The target is a bacterial DUF2283 domain-containing protein.

Target sequence: MRLEYFPDTDTLYIQLTDVRGADAQEVAEDVVLDFDDKGNVIGIEIEHASRRMNLRDLHVSALPQAV

Starting binder sequence: NPVNWGSSSEVDRKLHEKFVSLTLFILRKAGKSEEEIEEVLEEALEEAAETGDVIQVLKSLYFAYLTSEQNKEVRKEVIKRLNELYDLIEERNQ

Computed backbone of the complex, before any changes:
Amino acid sequence: MRLEYFPDTDTLYIQLTDVRGADAQEVAEDVVLDFDDKGNVIGIEIEHASRRMNLRDLHVSALPQAV
Amino acid sequence: NPVNWGSSSEVDRKLHEKFVSLTLFILRKAGKSEEEIEEVLEEALEEAAETGDVIQVLKSLYFAYLTSEQNKEVRKEVIKRLNELYDLIEERNQ
Repeated sequence: MRLEYFPDTDTLYIQLTDVRGADAQEVAEDVVLDFDDKGNVIGIEIEHASRRMNLRDLHVSALPQAV
Repeated sequence: NPVNWGSSSEVDRKLHEKFVSLTLFILRKAGKSEEEIEEVLEEALEEAAETGDVIQVLKSLYFAYLTSEQNKEVRKEVIKRLNELYDLIEERNQ
């Protein structure tokens, strides 16, 4: 999983799977889901991210060990 | 695997052409000056060569430079062009 913040556009991108995209749909204001050609969600785009969350505060627990 | 932009391979030449074209498309849509476009293009080519991840460099440019409103306008075209690059990368790996 890749999580990237782009300060100049205030966009948070969460890549769930590194595969080809086929479509993207805004499912709520400032929230876009990216889909593959089978309809699986492969990414999440959050626009105006600094208005929605505290970007300085990320808690991660219970994730599998990185290989 | 590093990408060799100086290669004479037809697949690598096409990959270079499409990478540059999509980079320019993104930066021009973002309204960047020609001077900034030259700087960012050079940096993008270097990063792609070092990492070998052409697609990730282009995705990062897309999100770094295009606002949510601009993204809505060009999203389908960007998806199409990224998939052309995926096709070339698959051809290169055969």

Nothing here is measured in a laboratory; all structures and effects on binding are computed predictions.

The first mutant combines F63I and D87G. Binder F63, in helix 3, packs against target F6, Y13 and E45 and makes a backbone hydrogen bond to T9. Binder D87, in helix 4, forms a salt bridge with target R20. Predicted binding is far lower, and no reliable complex emerges. Losing the ring, the charge or both may be responsible.

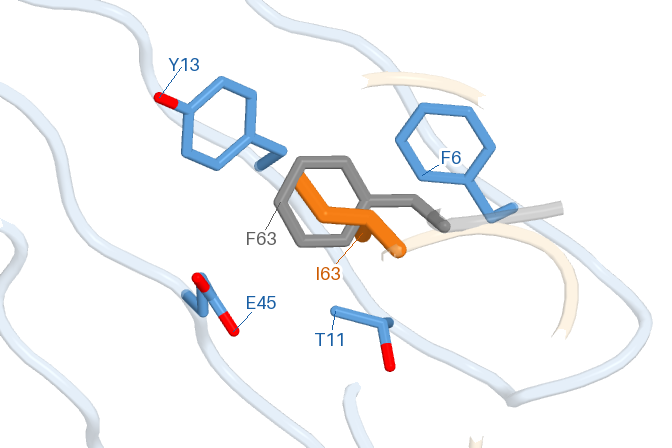
F63I with target F6, T11, Y13 and E45, showing the old side chain in gray, the new one in orange and target residues in blue. Only one of the repeated predictions is pictured each time, with dashes for its possible hydrogen bonds; the discussion ignores those that don't recur across predictions.

The next mutant carries F63Y, A64K and I79Y. Beside F63, binder A64 rests on target F6, while I79 in helix 4 lies against target A22 and D23. In the model, these mutations leave the binder much worse at binding than the parent sequence. Y63 keeps the old contacts and adds hydrogen bonds to target D34 and E45, K64 stays on F6, and Y79 meets G21 and D34 instead. Binder K59 loses its hydrogen bond to target Q15. The larger side chains may fit poorly despite their added bonds.

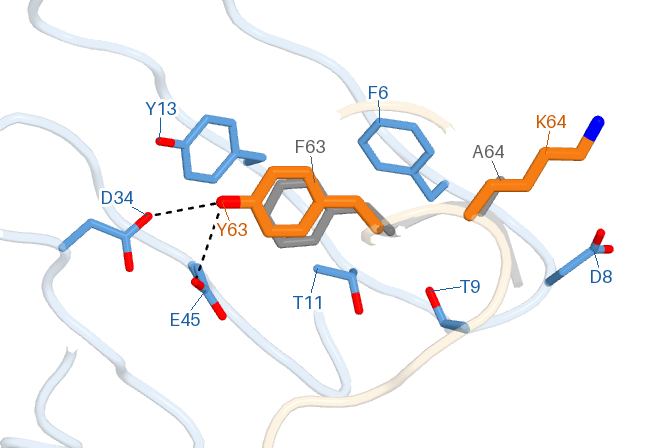
F63Y and A64K with target F6, D8, T9, T11, Y13, D34 and E45.

A64E puts an acid in place of the methyl group that touches target F6. Its predicted effect is neutral. E64 still packs against F6, so the position seems to have room for a longer side chain, even with the like charge of target D8 nearby.

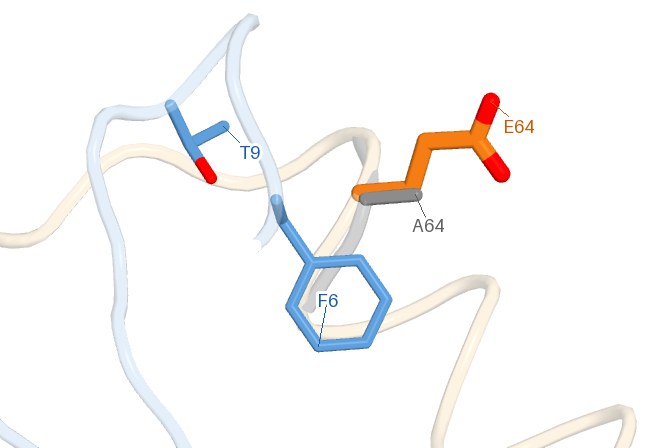
A64E with target F6 and T9.

F63Y is next paired with Y86A, which removes a helix 4 ring that lies against target R20. Computed target engagement falls sharply, with no dependable pose. Both mutants containing Y63 fare badly, suggesting that its hydroxyl is unwelcome, although the accompanying mutations could also be responsible.

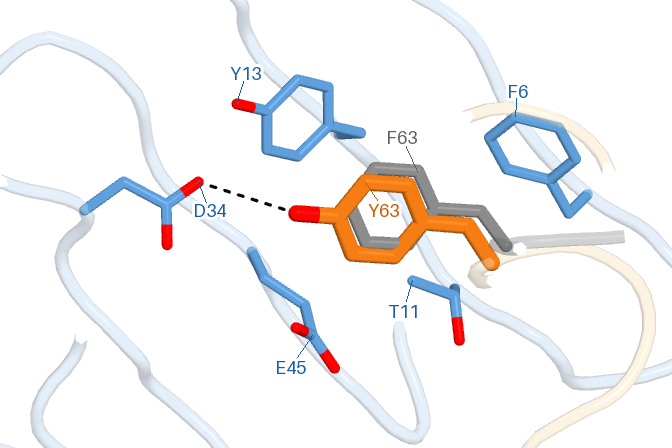
F63Y with target F6, T11, Y13, D34 and E45.

F63L, D87N and E90S replace the ring on target F6 and Y13 and both acids that pair with target R20. Together they strongly disfavor predicted binding, and the model cannot place the binder with confidence. Leucine lacks a flat aromatic face, and neither asparagine nor serine offers arginine a countercharge, so either site could account for the loss.

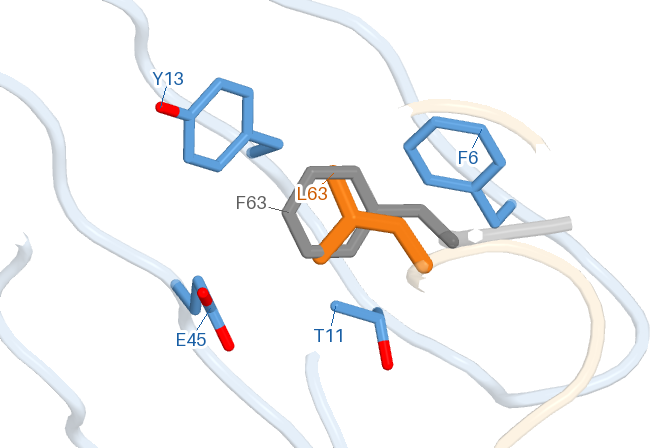
F63L with target F6, T11, Y13 and E45.

A64S adds a hydroxyl to the small residue resting on target F6. The modelled association seems to hold. S64 only grazes target F6, D8 and T9, while binder S60 loses its packing on F6 and binder R75 its salt bridge to target E45. These contacts appear individually modest in value.

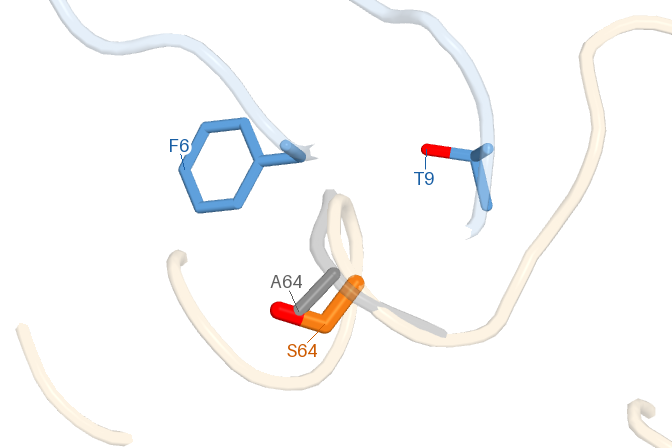
A64S with target F6 and T9.

R75S shortens a helix 4 residue that packs against target A24 and pairs with E45. Predicted binding is steady. S75 scarcely reaches A24, but neighbors may compensate: binder S60 and S68 gain hydrogen bonds to target E4 and E45, respectively, and binder T67 replaces S68 against target E47.

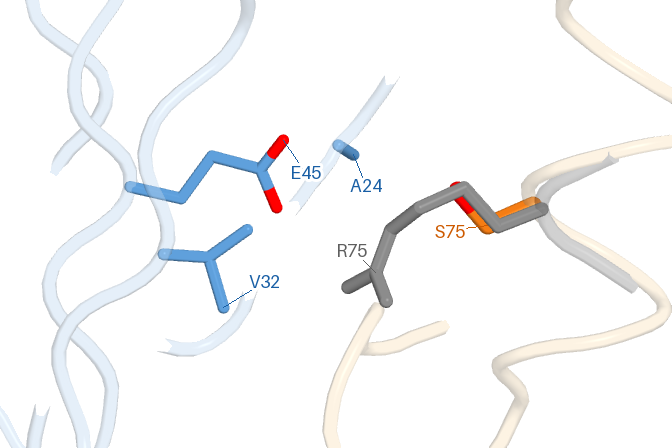
R75S with target A24, V32 and E45.

L66G lies in the loop between helices 3 and 4, where the leucine only brushes target T9. The binder appears far worse at binding in the model. G66 makes the same marginal contact, so the interface offers no explanation. Glycine may loosen the connection between the two binding helices.

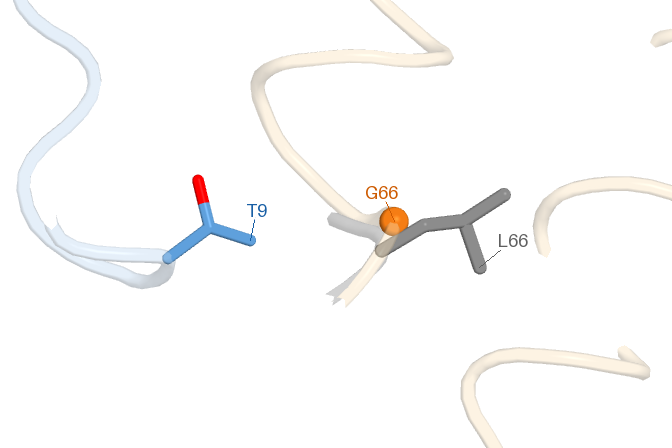
L66G with target T9.

The following mutant combines K18A, T67S and E69N. Binder K18 in helix 1 and E69 in helix 4 have no stable target contact, and loop residue T67 lightly touches target T9. The predicted effect is an improvement, and this mutant becomes the parent sequence. S67 hydrogen-bonds to target E47, N69 packs against it as S68 lets go, and A18 still makes no stable contact. Binder K59 and R75 gain salt bridges to target D18 and D34, respectively. Removing an acid near E47 may help, but no mutation is tested alone.

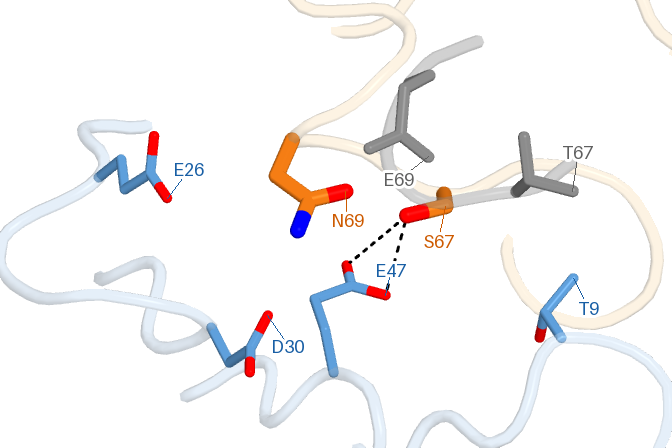
T67S and E69N with target T9, E26, D30 and E47.

S60R and A64K alter two helix 3 residues that touch target F6, with S60 also hydrogen-bonding to target E4. Computed engagement improves, and both mutations enter the parent sequence. R60 packs against E4 and F6 and forms a salt bridge with E4, while K64 pairs with target D8. Binder K59 loses its bridge to target D18. Long, basic side chains plausibly suit this aromatic residue flanked by acids, though their separate contributions are unknown.

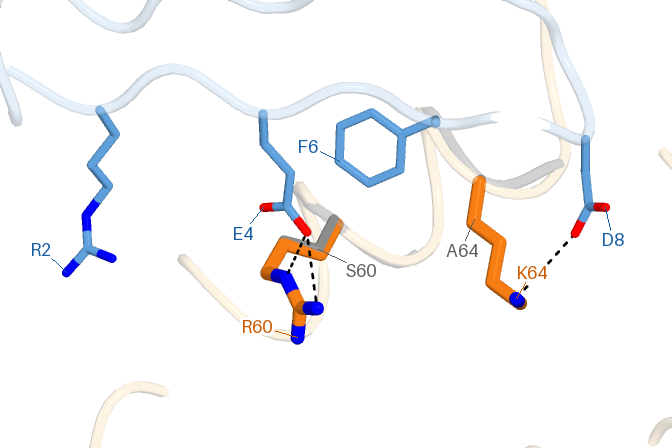
S60R and A64K with target R2, E4, F6 and D8.

K64L, S68Y and N83L replace three polar binder residues. In the parent sequence, K64 pairs with target D8, S68 hydrogen-bonds to target E45, and N83 bonds to the backbone of target G21. The combination strongly disfavors predicted binding and yields no trustworthy pose. Leucine side chains cannot make such bonds, and tyrosine may crowd the space that serine occupies.

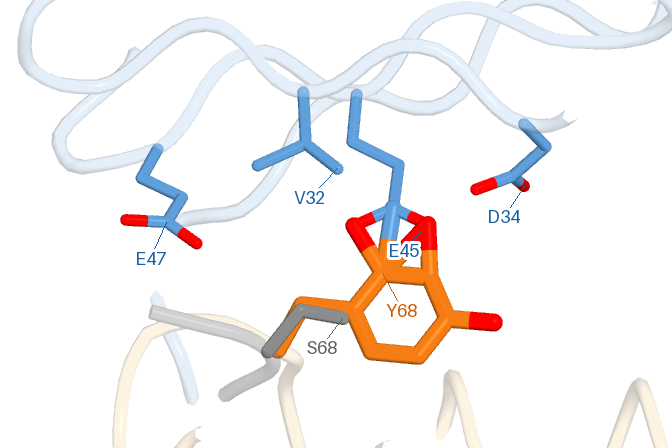
S68Y with target V32, D34, E45 and E47.

K32F changes a binder loop residue with no lasting target contact. The modelled association seems to deteriorate. F32 makes no lasting contact either, so the cause is unclear, although losing a positive charge could matter against this acidic target.

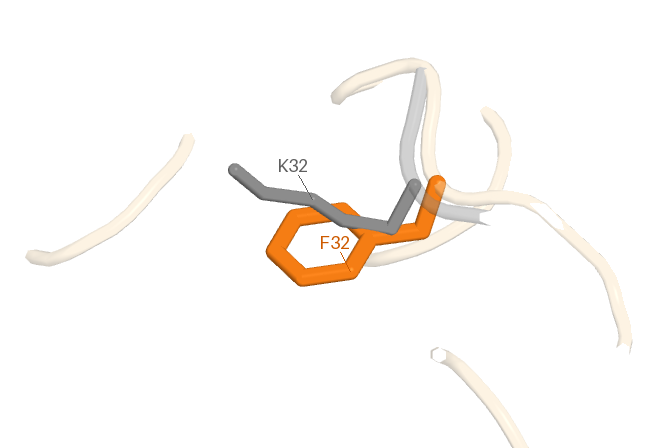
K32F, with no target residue close enough to be drawn.

N71K lengthens a helix 4 residue that has no consistent contact with the target. Predicted binding is higher, and the mutation joins the parent sequence. K71 hydrogen-bonds to target T11 and forms a salt bridge with E47, probably because lysine supplies both reach and a complementary charge. Elsewhere, binder S68 packs against target E47, binder N83 bonds to target R20, and binder R75 trades its bridge to target D34 for packing on V32.

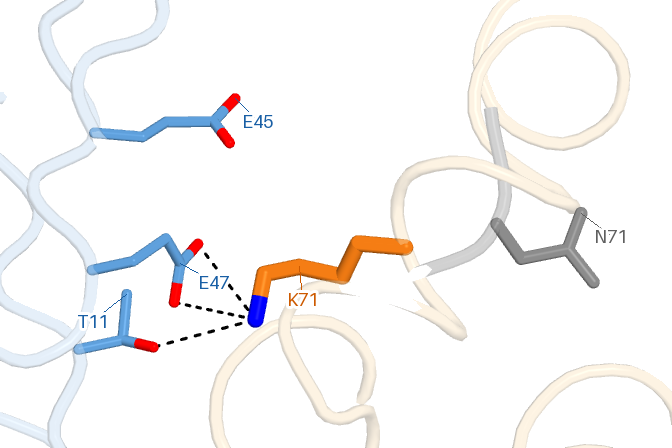
N71K with target T11, E45 and E47, with the old binder laid onto the new pose.

K59M replaces a helix 3 lysine that now only skims target Y13, Q15 and V19. In the model, the binder appears no better or worse at binding. M59 packs against Y13, but this nonpolar contact seems to add little.

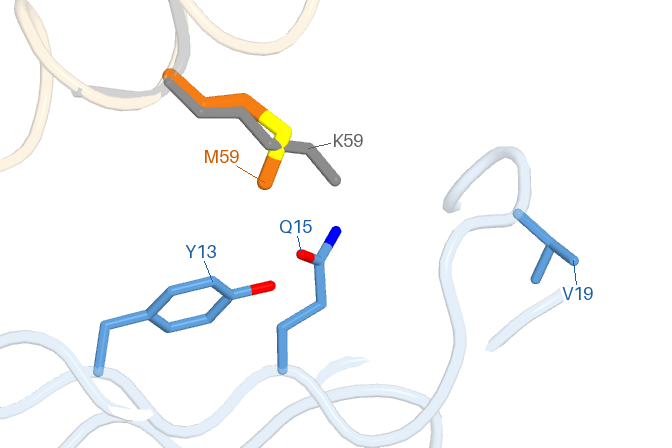
K59M with target Y13, Q15 and V19.

Q56N and R75E affect both binding helices. Binder Q56 packs against target R2 and hydrogen-bonds to Q15, while binder R75 contacts target A24, V32 and E45. The predicted effect is neutral. N56 hydrogen-bonds to R2, and E75 makes only faint contact with A24. As with R75S, the arginine's salt bridge appears dispensable.

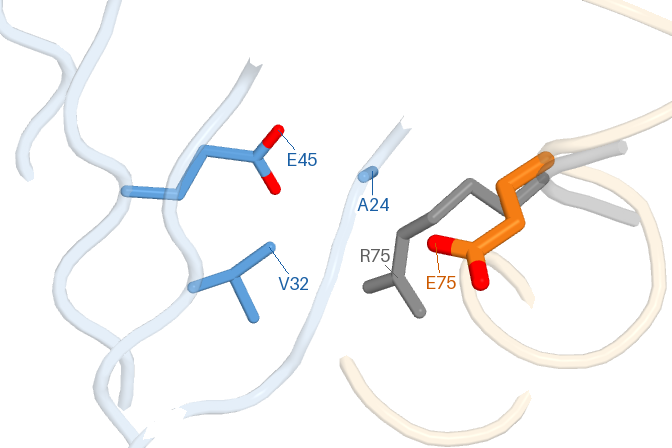
R75E with target A24, V32 and E45.

K71Q removes the charge from the residue that bonds to target T11 and E47. Computed engagement is reduced relative to the parent sequence. Q71 hardly contacts target T11, E45 or E47. Since both asparagine and glutamine fall short of lysine here, a polar amide is apparently no substitute for its charge and length.

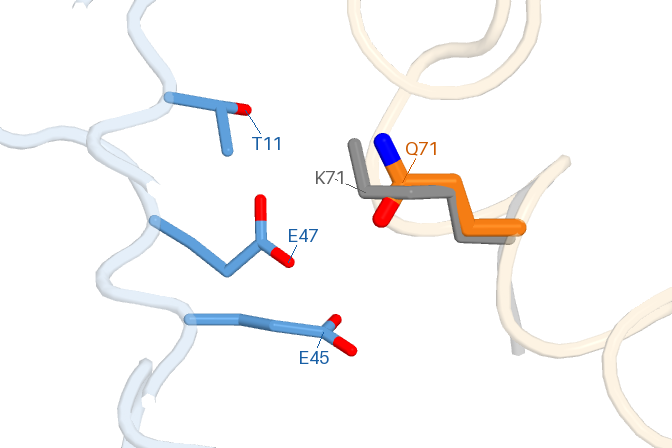
K71Q with target T11, E45 and E47.

The best design overall is the N71K mutant, which also carries K18A, S60R, A64K, T67S and E69N. It is predicted to bind far better than the starting design, with a confidently modelled interface.

Final binder sequence: NPVNWGSSSEVDRKLHEAFVSLTLFILRKAGKSEEEIEEVLEEALEEAAETGDVIQVLKRLYFKYLSSNQKKEVRKEVIKRLNELYDLIEERNQ

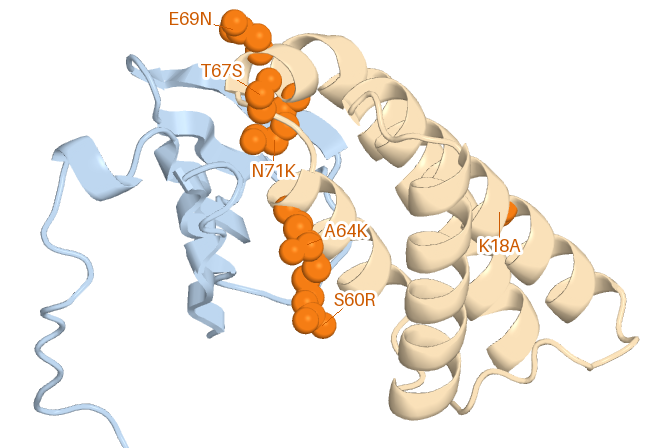
The whole final complex, with the target in pale blue, the binder in pale orange and side chains that differ from the start as orange spheres.

The predictions favor a binder that presents helices 3 and 4 to the target's strands and adjoining loops, with phenylalanine at position 63 against target F6, Y13 and E45. Every mutant replacing it fares far worse, although each has other mutations too. They also favor basic side chains facing target acids. The clearest case is binder K71 at target E47, with R60 at target E4 and K64 at target D8 supported as a pair. The combination of A18, S67 and N69 is likewise favored only as a group.

Along helix 4, the preferred design keeps a small polar S68, I79 against target A22 and D23, and N83 at target G21. Binder Y86, D87 and E90 surround target R20 with a ring and two acids. Changes at these sites occur only in combined mutants, all predicted to bind much worse, so retaining them is the cautious choice. Binder positions 56, 59, 64 and 75 tolerate at least some substitution. The predictions argue against glycine at 66, phenylalanine at 32 and a neutral amide at 71, and against exchanging several polar contacts for hydrophobic bulk at once.